# A helical minibinder against ClpS

The binder covers a patch of ClpS, the bacterial adapter of the ATP-dependent Clp protease, where a loop meets two helices. One target helix offers a mix of greasy and charged side chains, and the loop and neighbouring helix add an acidic edge.

Target sequence: MSAMNEQDPRHQEGVAVKERPETRKPPMYQVIMHNDDYTPMEFVVGVLQVVFNKSVPVAHEIMLSVHKGGRGMCGVFPHEVAVAKMNKVHKMARANQFPLRCSVEAT

Starting binder: QRFFPPNATRAELRALEDRTEERLQRALAALEAATDGGDRERLEREIRFLVRQYEAVWKRLRQ

The predicted pose of the binder on its target:
């Protein structure tokens, strides 16, 4: 008996046999910040800088979008990261008694 | 801190809100273009003042 593998040339639909996994990038999610009437605008800017690494001008633009449009997009991340960033926002907000909320939405 | 007279009308407050937002947008654009550290610090102080004014006017309009 040879140590080499025996070849079997049989044809099978979908024999890719347990379908070879395709390499894919992970599904991406956006973190959405929601407006409220109680969280100070300066706090929102600070969160965008600390949690989402936004520059001062970009953080202010997002804050204005939240204020005027009711919601603003904070960034796009793999699901686990998006949830972690949302939880960090909530933790920071609640530590300061602010009701600020984010959500995670599929892109 | 005071940003407007206690007897400001709603029309005056809305006009101030609009002017404040315009100034804020200009200061943000200037900050994005600035390269000198002193200019950047001055603009950041101005931006902080304008945000506080914008928020104060908005809160008053909600009363």
């Amino acid at each position: 008996m040879s140590a080499m593998n025996e070849q079997d040339p049989r044809h099978q639909e979908g024999v890719a046999v347990k379908e070879r996994p395709e390499t894919r990038k992970p599904p991406m999610y956006q973190v959405i910040m929601h407006n409220d009437d109680y969280t100070p605008m300066e706090f929102v800017v600070g969160v965008l800088q600390v949690v989402f690494n936004k520059s001062v001008p970009v953080a202010h633009e997002i804050m204005l979008s939240v204020h005027k449009g009711g919601r603003g997009m904070c960034g796009v991340f793999p699901h686990e990261v998006a949830v972690a960033k949302m939880n960090k926002v909530h933790k920071m907000a609640r530590a300061n008694q602010f009701p600020l909320r984010c959500s995670v939405e599929a892109t | 801190q005071r940003f407007f007279p206690p007897n400001a009308t709603r029309a005056e407050l809305r006009a101030l809100e609009d002017r404040t937002e315009e100034r804020l947008q200009r200061a943000l654009a200037a900050l994005e273009a600035a390269t000198d550290g002193g200019d950047r610090e001055r603009l950041e102080r101005e931006i902080r003042f304008l945000v506080r004014q914008y928020e104060a006017v908005w809160k008053r309009l909600r009363q």

The binder's first helix lies along target V56, P57, H60, L64 and K68. Its second reaches target D37, P40, M41, E42, H60, M63, L64 and H67. Structures and outcomes here are computed rather than measured, so every verdict on binding is a prediction. Each candidate is made from, and compared with, the best design so far, called the incumbent. All changes are to the binder.

## The contacts around target L64 and M41

E21→Q + L24→Y + V51→A underperforms badly in silico. In the incumbent, binder E21 forms a salt bridge with target K68, L24 rests against target L64, and V51 against target M63. The candidate has no reliable bound model. Lost charge, added bulk and a smaller hydrophobic side chain are all possible causes.

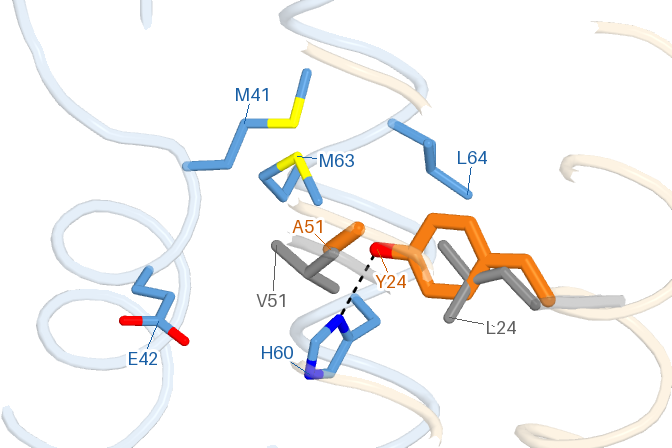
Binder L24→Y and V51→A near target H60, M63 and L64, with old side chains gray, new ones orange and target residues blue. The close-ups each come from a single predicted structure, whose polar contacts are dashed; the text goes by what most predictions agree on, which may be fewer bonds.

L24→F + Q25→E + R48→E is computed to be strongly unfavorable, and its placement is uncertain. Binder Q25 originally grazes target E61 and L64, while R48 grazes target E42. The new glutamates could be repelled by those target acids, and phenylalanine may crowd L64.

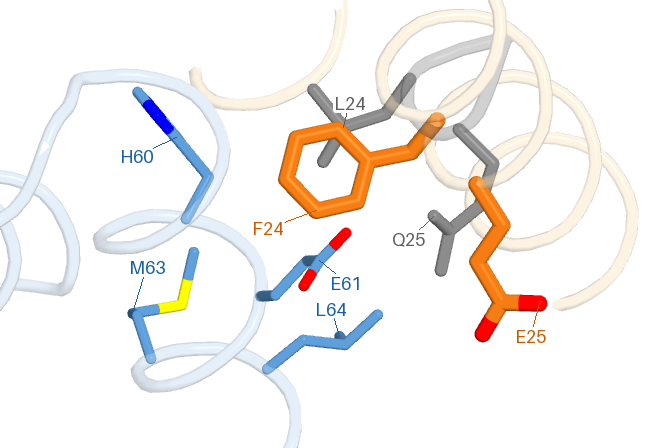
Binder L24→F and Q25→E beside target H60, E61, M63 and L64.

With E21→D + Q25→H + E55→T, the modelled interface deteriorates sharply. Binder E55 normally lies against target P40 and M41 and hydrogen-bonds to the M41 backbone. Threonine may be too short for this, as aspartate may be for target K68, but there is no trustworthy pose to check.

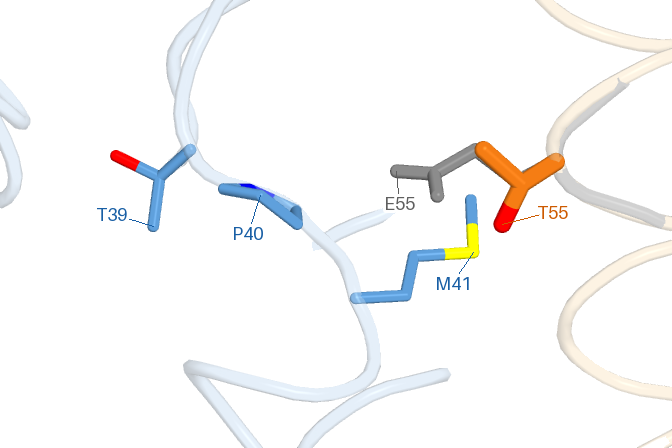
Binder E55→T, overlaid on the incumbent's pose, with target T39, P40 and M41.

## Target H60 and the acidic edge

E32→D + I47→V + R62→Q is predicted to be very harmful. In the incumbent, binder I47 leans on target H60, R62 pairs with target D37, and E32 only brushes target P57. The candidate cannot be placed reliably. Trimming a hydrophobic contact while removing a charge pair could explain the result.

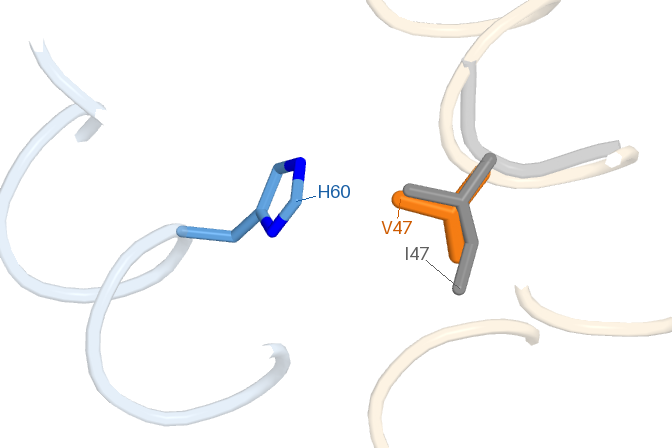
Binder I47→V beside target H60.

Q25→N + R52→H + W58→Q is predicted to destabilize the complex greatly. Binder H52 loses arginine's salt bridge to target E42, and N25 only skims target L64. Binder Q58 hydrogen-bonds to target H67 but gives up tryptophan's contact with target D37. Elsewhere, the binder's R62 bridge breaks, Y54 leaves target H67, and E32 approaches the like-charged target E61. The new hydrogen bond apparently cannot offset these losses.

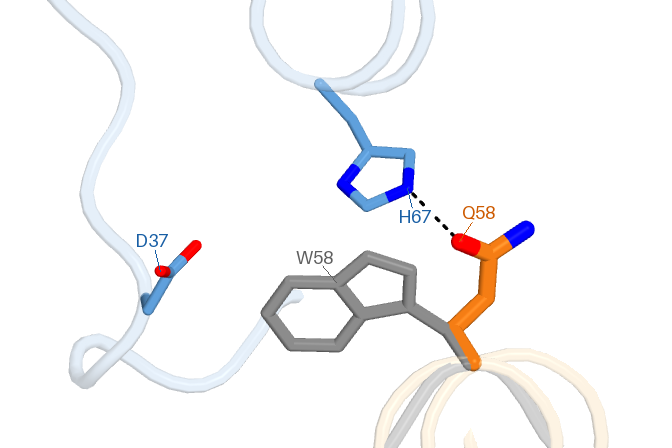
Binder W58→Q with target D37 and H67.

L28→Q + E44→D falls far behind in silico and yields no dependable pose. Binder L28 had covered target H60, whereas E44 made only marginal contact with target V56. Losing the leucine's nonpolar surface is the likelier cause, though this pair cannot establish that.

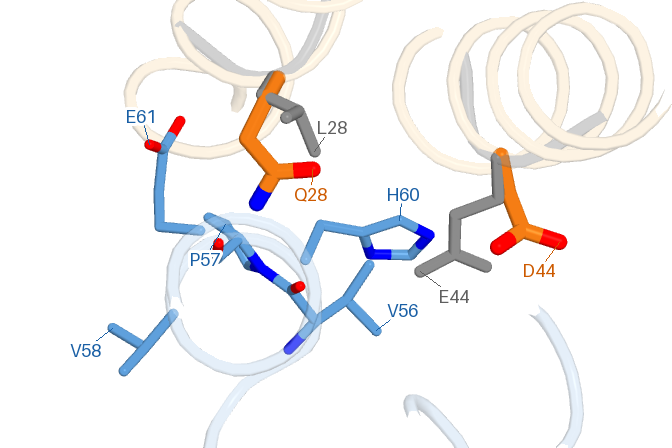
Binder L28→Q and E44→D, overlaid on the incumbent's pose, near target V56, P57, H60 and E61.

L24→V + L28→I + E55→Q is computed to be highly unfavorable. Binder V24 hardly reaches target L64, although I28 spreads across target P57, H60 and E61. Binder Q55 keeps the hydrogen bond to target M41 but leaves P40, and binder E32 again nears target E61. Valine and isoleucine branch close to the backbone and suit helices less well than leucine, which may contribute.

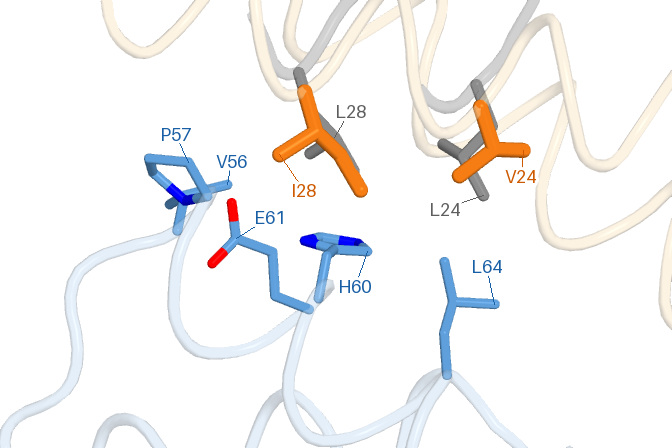
Binder L28→I and L24→V facing target P57, H60, E61 and L64.

The modelled interface also deteriorates greatly with L24→N + R48→K + E55→D. Binder N24 trades nonpolar contact with target L64 for a hydrogen bond to target H60, while K48 stays peripheral. Binder D55 still bonds to target M41 but loses P40, and binder W58 and R62 no longer nestle against target D37. Keeping the backbone hydrogen bond is evidently not enough.

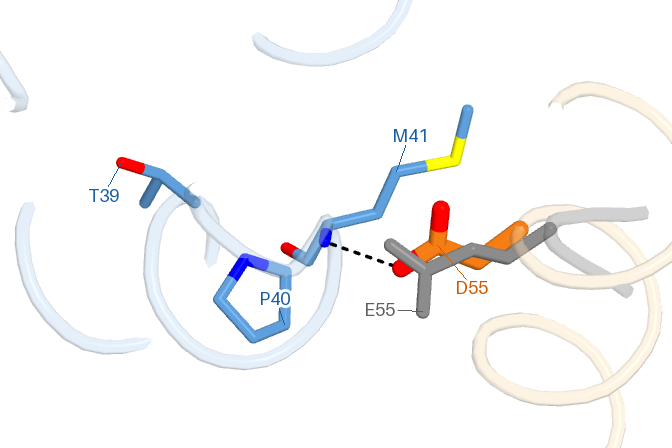
Binder E55→D next to target T39, P40 and M41.

## Target V56, P57 and H67

L31→Y + A34→S + W58→Y outperforms the incumbent in silico. Binder Y31 covers target V56 and P57 as leucine did, and an aromatic ring is a natural partner for proline. Binder Y58 keeps target H67 but releases D37, while S34, in a loop, has no consistent partner. Binder E21 and L24 also loosen against the target, so the contacts do not readily explain the gain. All three changes carry forward.

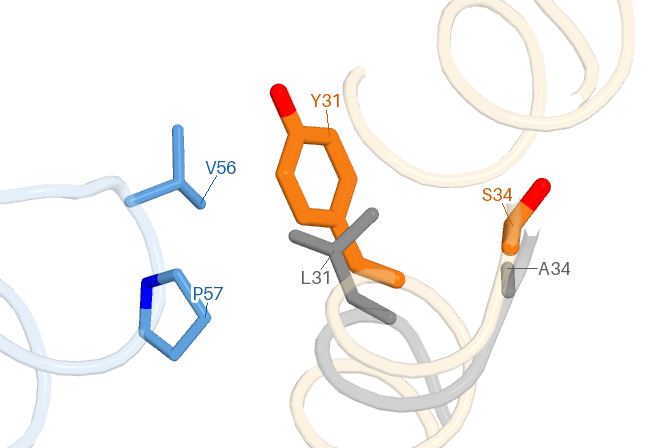
Binder L31→Y and A34→S, shown with target V56 and P57.

Q25→M + E32→L + Y54→N is predicted to be severely harmful, leaving the binding mode unresolved. Binder Q25 and E32 had only glancing contacts, but Y54 spanned target M41, L64 and H67. Small, polar asparagine cannot supply that broad surface, making it the leading suspect.

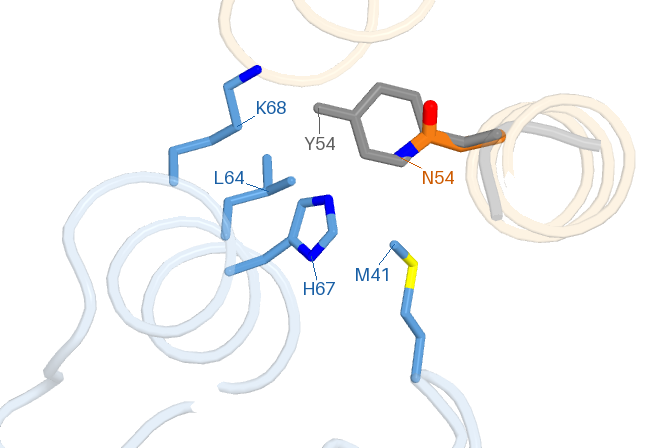
Binder Y54→N among target M41, L64, H67 and K68.

E21→D + L28→Y + Y31→L underperforms by a wide margin in silico, with no credible pose. Leucine at binder position 31 was compatible with docking in the starting design. Suspicion therefore falls more on a shortened reach to target K68, or on tyrosine crowding target H60.

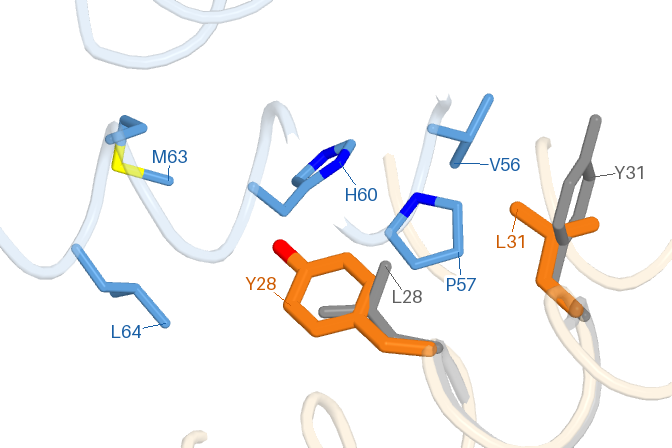
Binder L28→Y and Y31→L, overlaid on the incumbent's pose, near target V56, P57 and H60.

## Target E61 and the centre of the patch

Q25→R + R26→E is predicted to stabilize the complex. Where glutamine only brushed target L64, binder R25 forms a salt bridge with target E61, despite sitting near the positive target K68. Binder E21 and L24 settle back against target K68 and L64. Position 26 makes no lasting target contact, so the bridge is the more visible explanation, though it is not tested alone. This candidate becomes the incumbent.

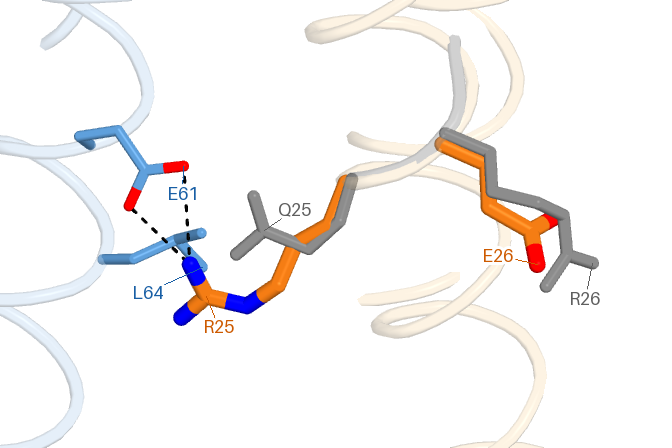
Binder Q25→R and R26→E, shown with target E61 and L64.

L28→A + V51→L + E55→K is computed to be very unfavorable, and no firm pose emerges. Alanine probably cannot cover target V56 and H60 as binder L28 does, while leucine adds bulk against target M63. Lysine cannot accept a backbone hydrogen bond from target M41 as glutamate can.

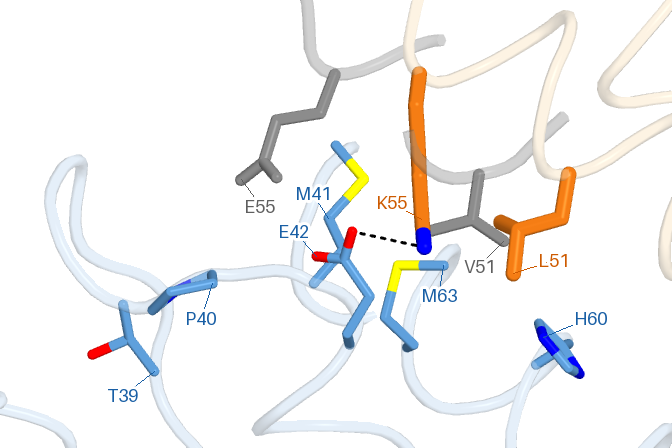
Binder E55→K and V51→L near target P40, M41, E42 and M63.

Under L28→N + R48→H + Y54→H, the modelled interface deteriorates drastically and the docking becomes uncertain. Binder R48 was marginal, but L28 and Y54 covered target V56, H60, M41, L64 and H67 between them. Their more polar replacements presumably suit this surface poorly, even though histidine retains a ring.

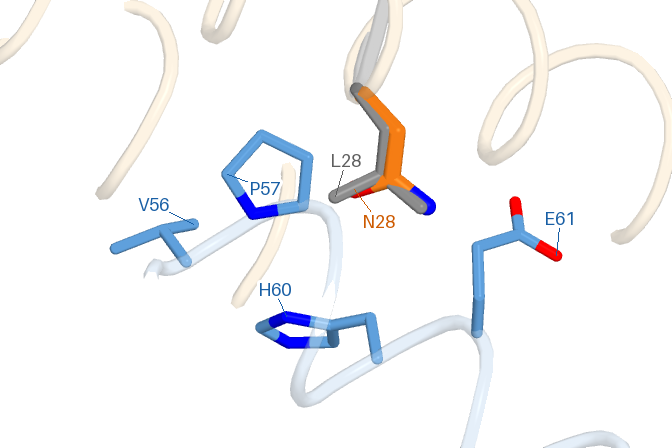
Binder L28→N, overlaid on the incumbent's pose, with target V56, P57, H60 and E61.

L24→G + E44→V + Y54→K is predicted to destabilize the complex severely, again without a reliable pose. Glycine removes the side chain that met target L64 and tends to weaken helices. Lysine replaces the ring beside target M41 with a flexible, charged chain. Any effect of valine near target V56 is hidden.

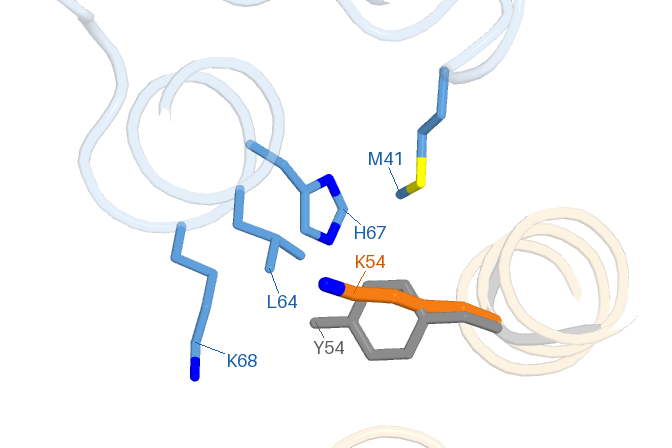
Binder Y54→K, overlaid on the incumbent's pose, among target M41, L64, H67 and K68.

## The rim at target E42, E61 and V56

R25→K + R52→M is predicted to be harmless, performing about as well as the incumbent. Binder K25 loses the bridge to target E61 but also the close approach to target K68. Binder M52 abandons target E42, which binder V51 now touches. These salt bridges thus seem dispensable here, perhaps because water competes for exposed charges. The incumbent stays.

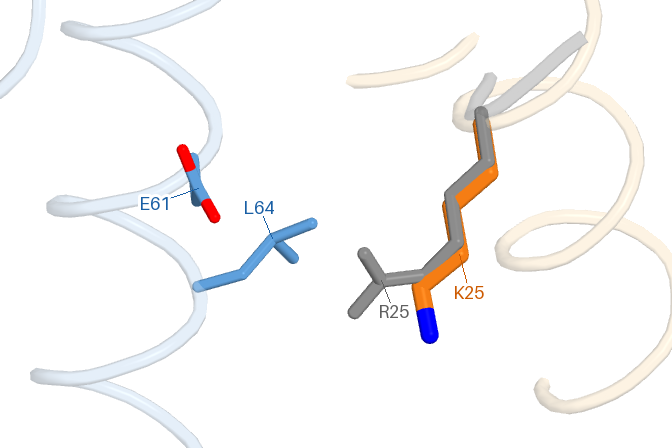
Binder R25→K beside target E61 and L64.

A27→V + E32→A + E44→L is predicted to be helpful. Binder L44 sits against target V56, which glutamate only grazed, plausibly extending the hydrophobic contact. Binder A32 still skims target P57 but removes an acid that approached target E61 in some earlier candidates. Binder V27 has no regular target partner, and binder E55 loses target P40. The three changes carry forward together, with their separate shares unknown.

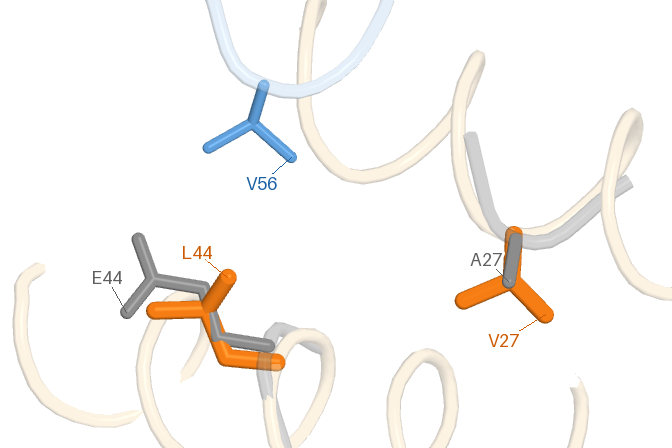
Binder E44→L and A27→V, shown with target V56.

## The whole interface

This last candidate is the best overall. It far outperforms the starting design in silico, and its interface is modelled with confidence.

Final binder: QRFFPPNATRAELRALEDRTEERLREVLAAYAASTDGGDRERLLREIRFLVRQYEAVYKRLRQ

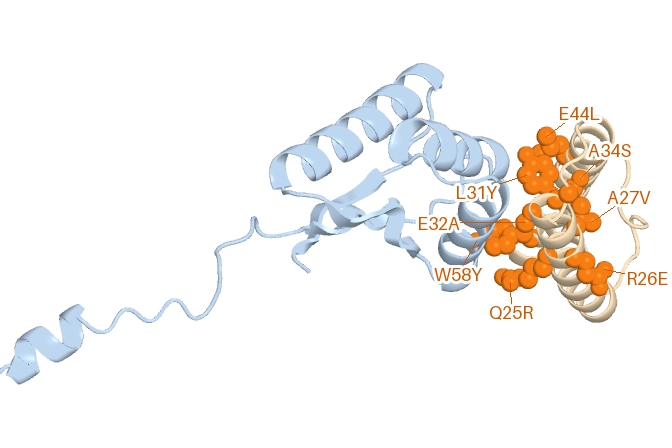
The final complex, with the target pale blue, the binder pale orange and side chains that differ from the start as orange spheres.

The predictions favor a largely nonpolar centre: binder L28 and I47 against target H60, V51 against target M63, and Y54 across target M41 and L64. At one end, binder Y31 and L44 cover target V56, with Y31 also meeting P57. At the other, binder Y58 touches target M41 and H67 and hydrogen-bonds to target N35 and the H67 backbone. Binder E55 supplies a hydrogen-bond acceptor for the target M41 backbone.

Around the rim, the favored design pairs binder E21, R25, R52 and R62 with target K68, E61, E42 and D37, respectively, although the middle two pairs appear negotiable.

The predictions argue against polar or resized replacements for binder L28 and Y54, and against new acids facing target E42 or E61. They also favor keeping binder L24 and E55, even though L24 is not among the final model's main contacts. Every candidate altering position 24, 28, 54 or 55 fares far worse, but always alongside other changes, so each individual preference remains an inference.